Tuning a nanobody against a putative Se/S carrier protein-like domain

The target, from the Cyanobacteriota/Melainabacteria group: MGESVLHKDNNTVQMRTILTFPTLHQVLAAEKALRNNEPTKTAARPTPTPPGLGSAICGMSLELLEKENLPKVLECLAKSSLNPAGVHEV

The starting nanobody: QVQLVESGGGLVQAGGTLKLSCAASGSSISNYTMAWYRQAPGKQRELVASIFNDGSTYYADSVKGRFTISKDNAENTLYLRMNSLKPEDTAVYYCKAIDVGTPGGPLYWGQGTQVTVSS

Structure prediction before any mutation:
């Protein structure tokens, strides 16, 4: 049985889940909407946008602390018309 | 203002394939995040798949590897190709459009199309 993260059976190999937005205003509005929604209250944090995730997006993004929360996060943001420009695993 | 009309649902045997379409009118969907949701009887609506403005995608774990979301900007249509269908995929499927450039703007929903997968 291999010991590397590539051989773990329970998917404990963690990619970062990054939500990109066109503007800083949208990043901050999305972060606030998630904090104000109980199921997503602690789901995401602001982070500098990793390189290579596109053009015409803000240099700040939101990172999910647990990828399992992505459905709740997307639903919360969709209710407020704050959907990200993209969602990436890095 | 965007109007969305789903089609392509129906009755299919388990293991079968369907392709859902969501025709949009009123505005181009090229700048929209588009999504498919589904709602089985007695259950809450759930997100199935999204295609974001930059072309990145999301799939619920229950459909990953079996379903493919795509959009055709020239035909102004969103698609969901559903392979290896299971009885638990039975639901009304809805498409949704959200303009990424308009924070707090209106949400657009289709009327839904029924998918029934028999065992």
């Amino acid at each position: 049985m291999g010991e590397s993260v590539l051989h773990k059976d329970n998917n404990t190999v963690q990619m970062r889940t990054i939500l990109t937005f066109p503007t800083l205003h949208q990043v901050l509005a999305a972060e606030k909407a998630l904090r104000n929604n109980e199921p997503t209250k602690t789901a995401a944090r602001p982070t500098p946008t990793p390189p290579g995730l596109g053009s015409a997006i803000c240099g700040m993004s939101l990172e999910l602390l647990e990828k399992e929360n992505l459905p709740k996060v997307l639903e919360c943001l969709a209710k407020s018309s704050l959907n990200p420009a993209g969602v990436h695993e890095v | 203002q965007v109007q969305l009309v789903e089609s392509g649902g129906g009755l299919v045997q388990a293991g079968g394939t369907l392709k859902l379409s969501c025709a949009a009118s009123g505005s181009s969907i090229s700048n929209y995040t588009m999504a498919w949701y589904r709602q089985a009887p007695g259950k809450q609506r759930e997100l199935v798949a999204s295609i974001f403005n930059d072309g990145s995608t999301y799939y619920a774990d229950s459909v990953k590897g079996r379903f493919t979301i795509s959009k055709d900007n020239a035909e102004n249509t969103l698609y969901l190709r559903m392979n290896s269908l299971k009885p638990e995929d039975t639901a009304v499927y809805y498409c949704k459009a959200i303009d990424v450039g308009t924070p707090g703007g209106p949400l657009y929903w289709g009327q839904g199309t029924q998918v029934t997968v028999s065992s």

The site on the target includes helical residues L70, L74 and A78 to S80, a loop from S81 to P84, and a strand from A85 to H88, along with P22 and Q26. Numbering is sequential along each chain, with no antibody scheme. Nothing here is measured: every structure and effect on binding is a model's prediction.

The starting nanobody is the first running best. It cannot be placed reliably on the target, so its residues have no known partners.

One variant combines D54G and Y58K in CDR2 with L107E in CDR3. With these changes, predicted affinity falls. The placement stays uncertain, so contacts offer no explanation.

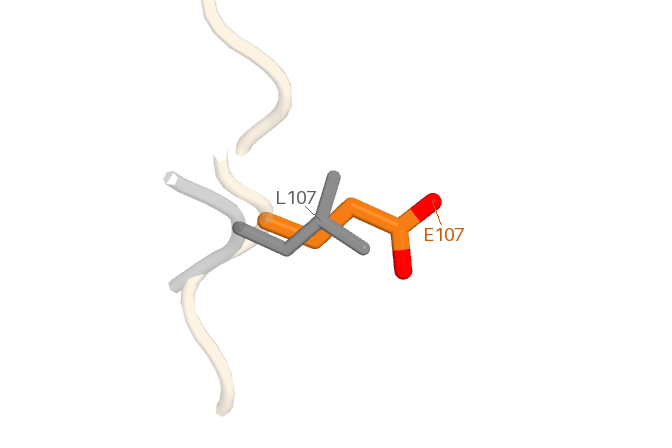
L107E, with no target residue near enough to draw; close-ups show old side chains in gray, new ones in orange and target residues in blue. Dashes in these pictures mark polar contacts in a single prediction; a bond that most other predictions lack is treated as absent in the text.

Next come S56G in CDR2 and I98V and G105L in CDR3. Computed affinity is diminished versus the running best, again without a trustworthy pose.

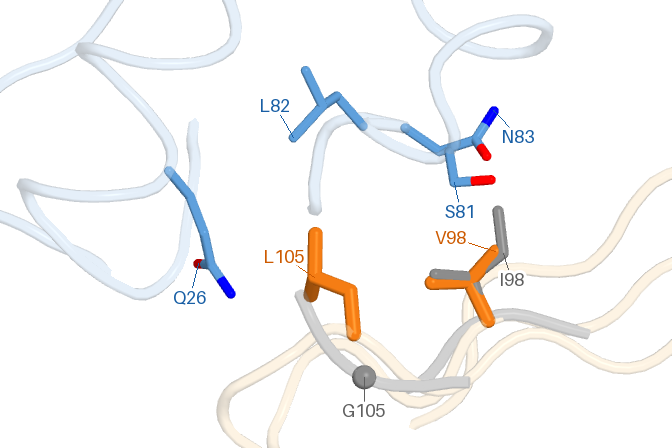
G105L and I98V with target Q26, S81, L82 and N83.

F52Y adds a hydroxyl to a CDR2 ring. This form is predicted to grip less tightly, and no clear binding mode emerges to say why.

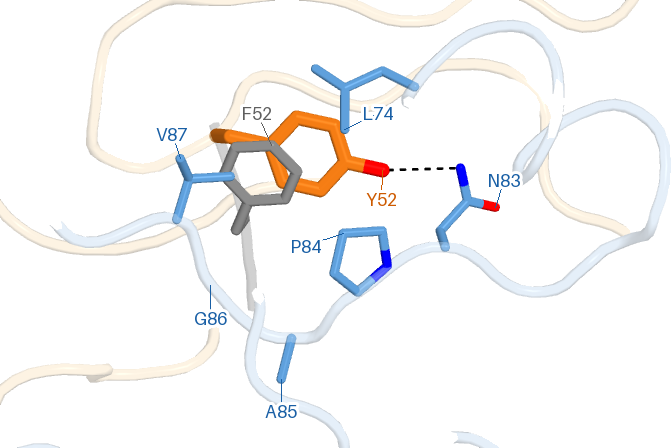
F52Y with target L74 and N83 to V87.

L107Y swaps a CDR3 leucine for an aromatic residue. Modelled affinity falls, and the pose remains unresolved.

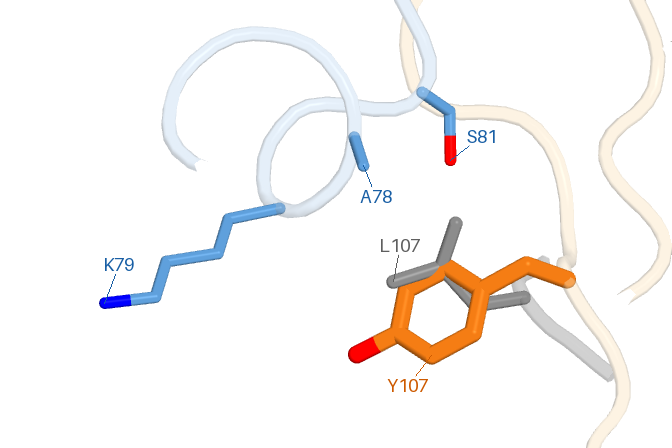
L107Y with target A78, K79 and S81.

D54G and S56I in CDR2 are paired with P106S in CDR3. Predicted affinity is diminished, with no dependable contacts to interpret.

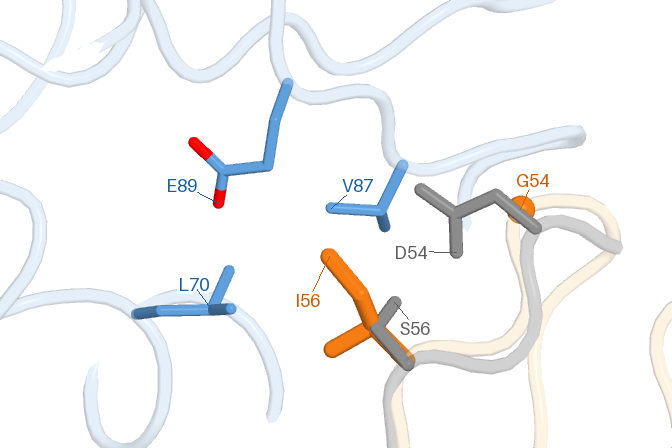
S56I and D54G with target L70, V87 and E89.

Y32K, Y58F and L107H alter all three CDRs. This form is predicted to grip far more tightly and becomes the running best, now with a defined pose. Binder F58 rests against target L70, P71 and L74, a greasy patch that plausibly suits a ring without a hydroxyl. Binder H107 hydrogen-bonds to target S81 and the A78 backbone and leans on K79, using polar groups that leucine lacks. Binder K32 finds no lasting partner. The credit cannot be divided among the three.

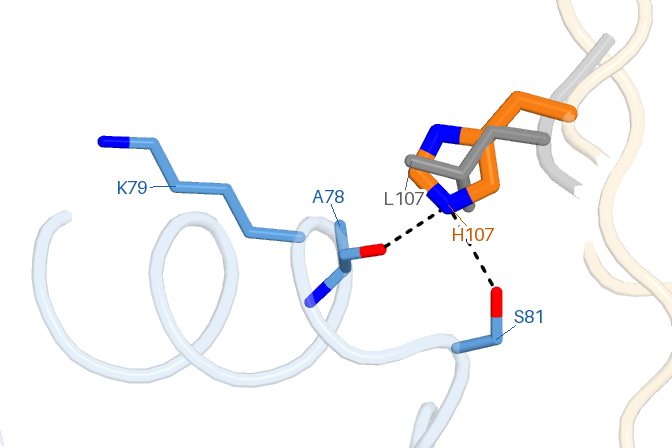
L107H with target A78, K79 and S81.

D99P replaces a CDR3 aspartate that only grazes target S81. Computed affinity falls. The proline just brushes target N83, so contacts explain little; it may constrain the loop unfavorably.

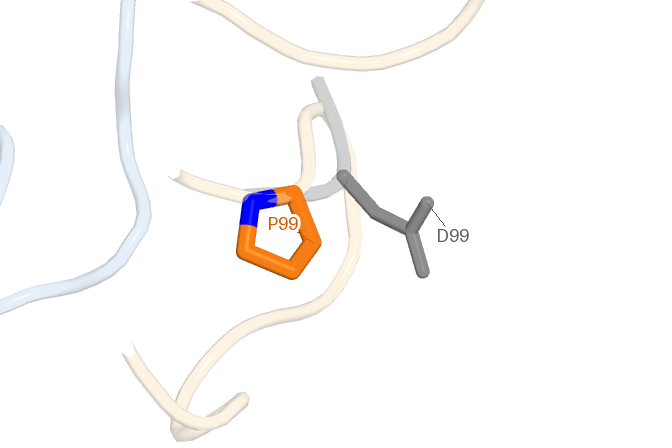
D99P, with no target residue near enough to draw.

T33L, F58Y and H107E change the binder's CDR1 contact with target N83, its ring on the L70 patch and its bonds to A78 and S81. Predicted affinity is greatly diminished. Binder L33 still meets N83, but Y58 keeps only L70, and E107 hardly reaches A78. Binder K64 gains a salt bridge to target E89, while binder Y37, N53 and I98 lose contacts with target E75, A85 and S81. Loosening several anchors together probably accounts for the drop.

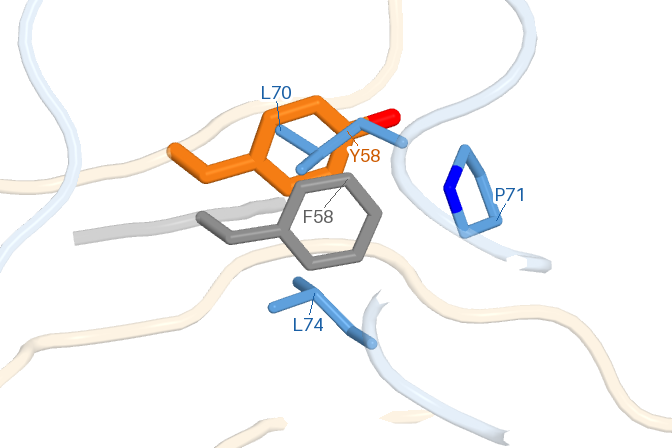
F58Y with target L70, P71 and L74.

N53R, F58M and G104V involve the binder's ring on the L70 patch and two backbone bonds, from N53 to target A85 and from G104 to target S80. This form is expected to grip far less tightly. The pose shifts: binder R53 adds bonds to the target N83 and P84 backbone, and M58 lies along target K67, L70, V87 and E89. However, binder V104 has no steady partner, T33 leaves target N83, and F52 leaves target P84. The new contacts apparently fail to replace the original fit.

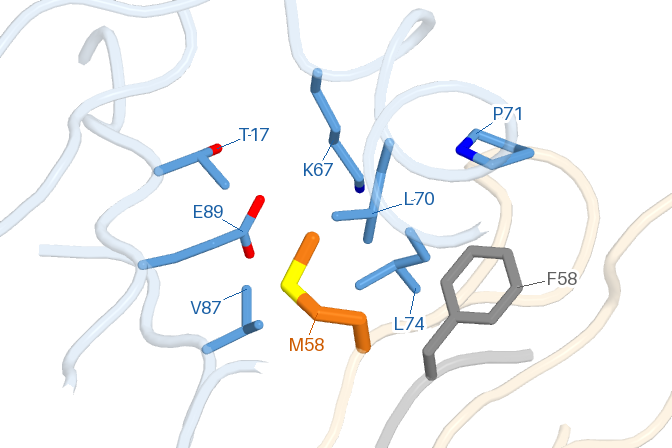
F58M with target K67, L70, P71, L74, V87 and E89.

F52I replaces a binder ring nestled against target L74, P84, G86 and V87. Modelled affinity falls sharply, and the pose becomes unreliable. Both residues are hydrophobic, so shape is the likely issue: a flat ring can cover the exposed strand at G86 in a way that branched isoleucine may not.

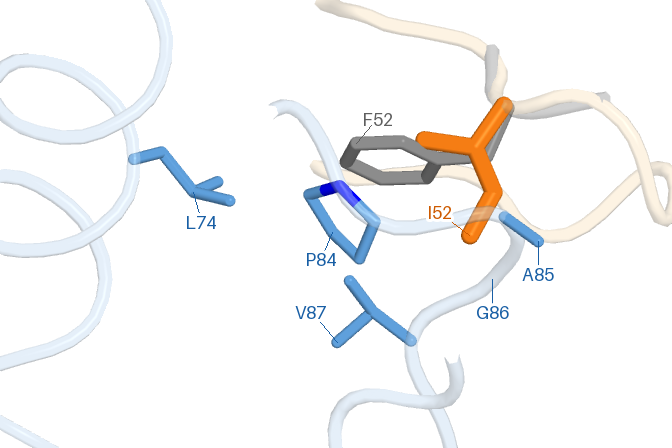
F52I with target L74 and P84 to V87.

F58Y, G104L and G105K alter the ring on the L70 patch and two CDR3 glycines whose backbones bond to target S80 and S81. Predicted affinity is much diminished. Binder Y58 loses target P71, while L104 and K105 only skim S81. Binder I98 and H107 also lose S81, and P103 loses target L82. Glycine allows backbone angles that other residues resist, so the loop may be distorted, though the tyrosine could contribute.

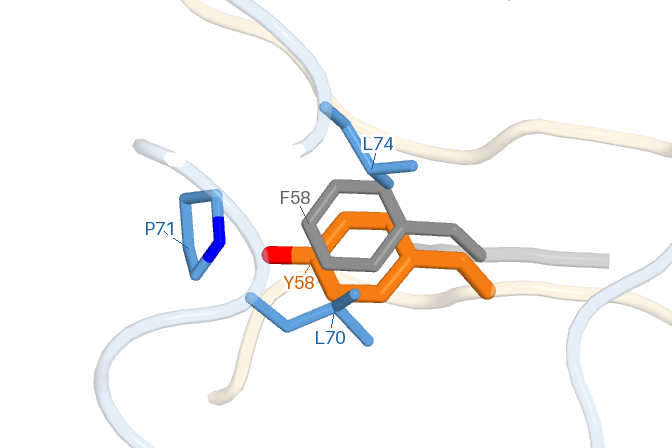
F58Y with target L70, P71 and L74.

I98T changes a CDR3 residue lying against target A78, S81 and N83. This form is predicted to grip more tightly and becomes the running best. The threonine keeps only S81, and the bonds from binder Y37 to target E75 and binder G104 to target S80 disappear. Those contacts do not explain the gain, although a small polar residue may be more comfortable beside serine and asparagine.

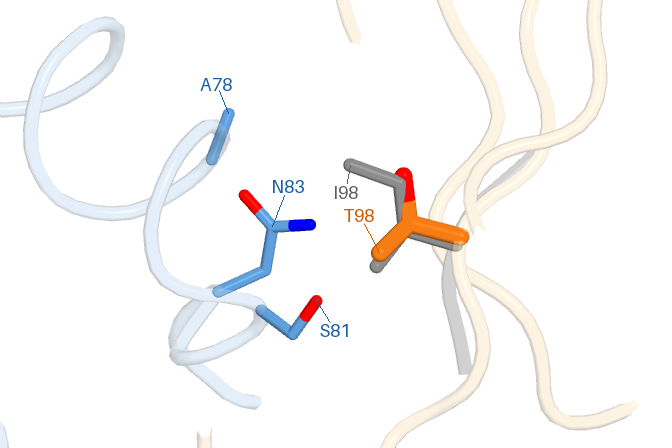
I98T with target A78, S81 and N83.

G104L replaces a binder glycine that now only brushes target S80 and S81. Computed affinity falls. Leucine makes the same faint contacts, and binder V100 picks up target P22. With no contact lost, the cost may lie in the loop's conformation.

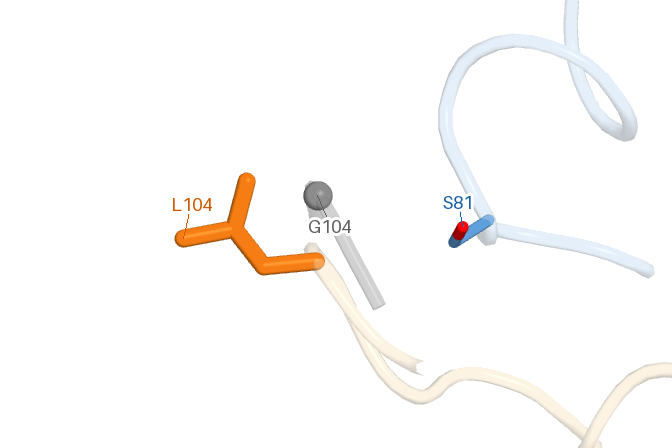
G104L with target S81.

T33Y, T98I and H107E change binder residues touching target N83, S81 and the A78 to S81 stretch, respectively. Predicted affinity is roughly retained, and the running best stays. The pose is different: binder Y33 meets target L74, E75 and A78, and I98 meets target E75 and K79. Binder E107 forms a salt bridge with K79 but sits near the like-charged E75, which may offset it. This says little about glutamate in the earlier pose.

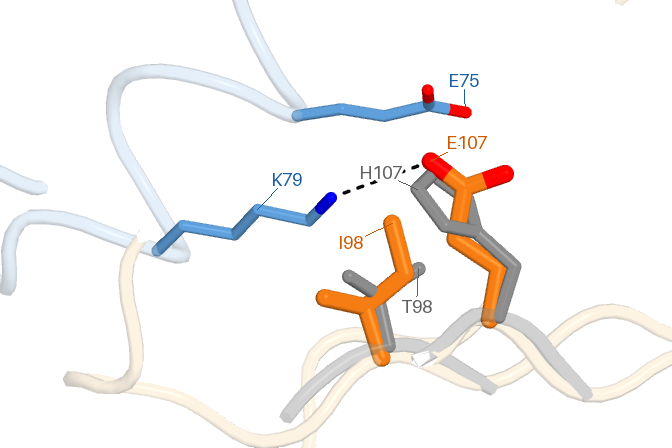
H107E and T98I with target E75 and K79.

T33S, D54K and S56T affect the contact with target N83, binder D54's bonds to target H88 and the A85 backbone, and binder S56's bond to the target V87 backbone. This form is expected to grip far less tightly and has no reliable placement. A long, positive lysine is probably a poor substitute for aspartate beside histidine, but it is not tested alone.

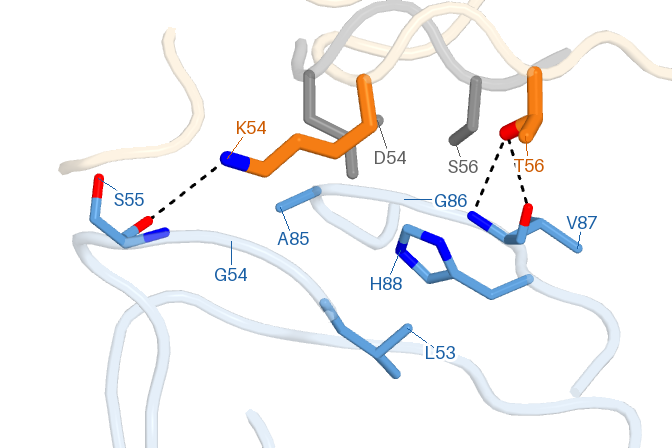
D54K and S56T with target L53 to S55 and A85 to H88.

N53E, K96Y and P103V replace binder residues that bond to the target A85 backbone, graze A78 and rest on L82, respectively. Modelled affinity falls steeply, and the pose is no longer dependable. Losing proline could loosen CDR3, though the added charge or bulk could equally be responsible.

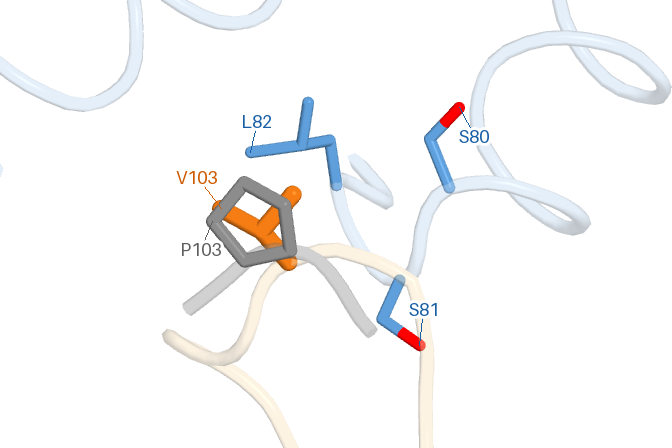
P103V with target S80, S81 and L82.

F52Y, N53V and F58V all sit in CDR2, at the ring over target G86, the backbone bond to A85 and the ring on the L70 patch. Predicted affinity improves, making this the running best. Binder Y52 keeps target P84, G86 and V87 but loses L74. Binder V53 keeps the A85 bond, which needs no side-chain atoms. Binder V58 contacts target L70, L74 and V87, and V100 gains target P22. Valine favors extended backbones and may help CDR2 pair with the target strand. Since F52Y alone hurt the starting design's prediction, either context matters or the valines carry it.

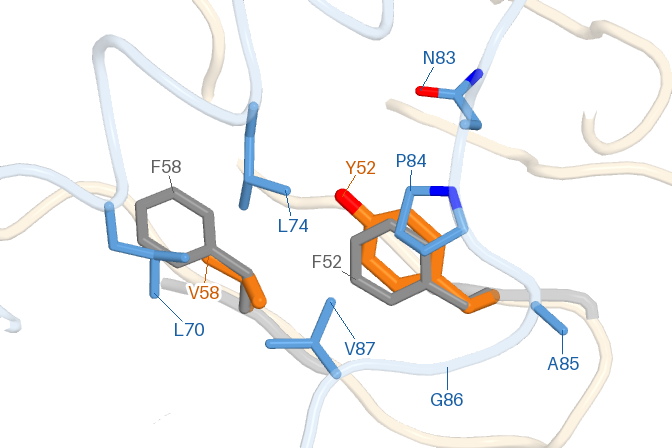
F52Y and F58V with target L70, L74 and N83 to V87.

V58W, G105L and H107Y change the binder's contact with target L70, L74 and V87, its backbone bond to S81, and its histidine bonds to A78 and S81. This form is predicted to grip far less tightly, with no credible pose. All three residues grow, so crowding is a reasonable guess.

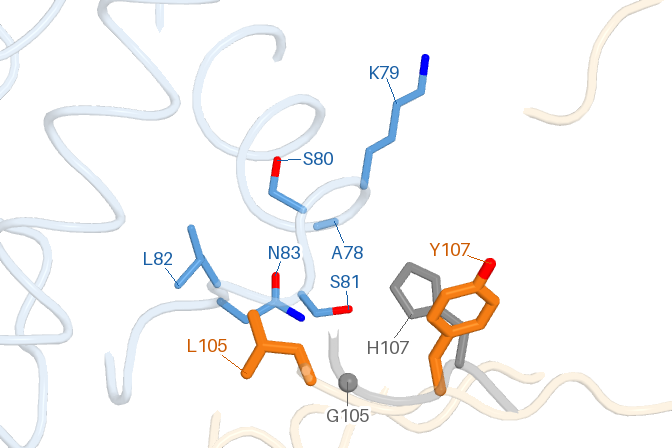
H107Y and G105L with target A78 to N83.

T33L, D54G and V58Y replace binder residues touching target N83, the A85 and H88 pair, and the hydrophobic patch. Computed affinity falls sharply, and the placement becomes uncertain. Glycine cannot make aspartate's side-chain bond to H88, and tyrosine may fit the patch poorly, but neither effect is isolated.

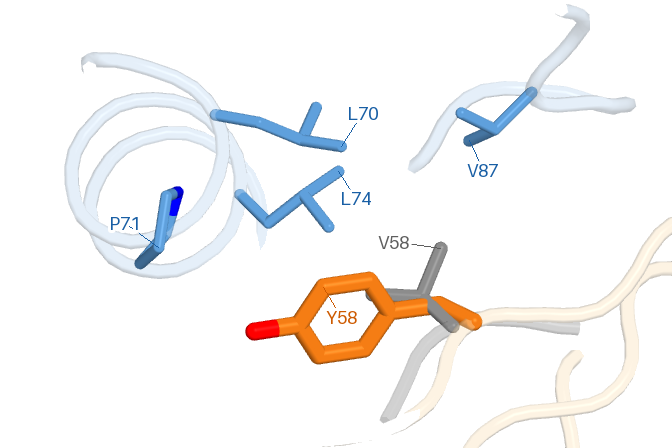
V58Y with target L70, P71, L74 and V87.

The overall best carries Y32K, F52Y, N53V, Y58V, I98T and L107H, with a confidently modelled interface and far better predicted binding than the start: QVQLVESGGGLVQAGGTLKLSCAASGSSISNKTMAWYRQAPGKQRELVASIYVDGSTVYADSVKGRFTISKDNAENTLYLRMNSLKPEDTAVYYCKATDVGTPGGPHYWGQGTQVTVSS

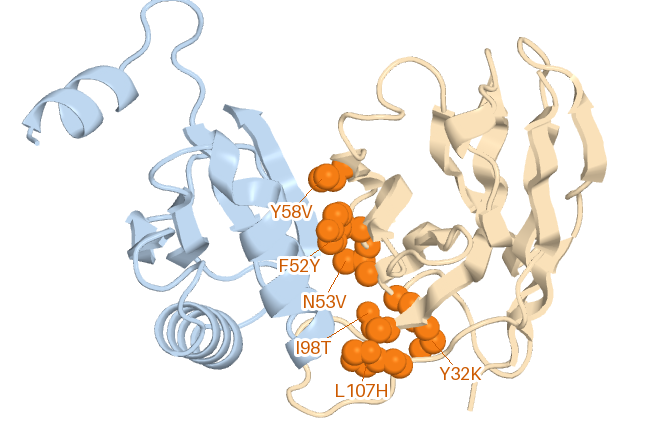
The whole final complex, with the target in pale blue, the binder in pale orange and side chains that differ from the start as orange spheres.

The predictions favor a CDR2 that lies along the target strand. Binder V53 and D54 make backbone bonds to target A85, while the short polar D54 and S56 bond to target H88 and the V87 backbone. Binder position 52 favors an aromatic ring over target P84, G86 and V87. Position 58 favors valine or phenylalanine against target L70 and L74, though it is never changed alone.

In CDR3, they favor threonine at 98, which in the final model bonds to target N83, a residue that binder T33 also touches. Histidine suits 107, bonding to target A78 and S81. Between them, the loop works largely through its backbone, with bonds to target Q26, S81 and N83, while binder V100 rests on target P22 and A85, and P103 on target L82.

On these predictions, avoid isoleucine at binder 52, proline at 99 and leucine at 104, each unfavorable alone. Evidence from combined changes also argues against replacing binder D54 or G105, or putting tyrosine, tryptophan, methionine or lysine at 58.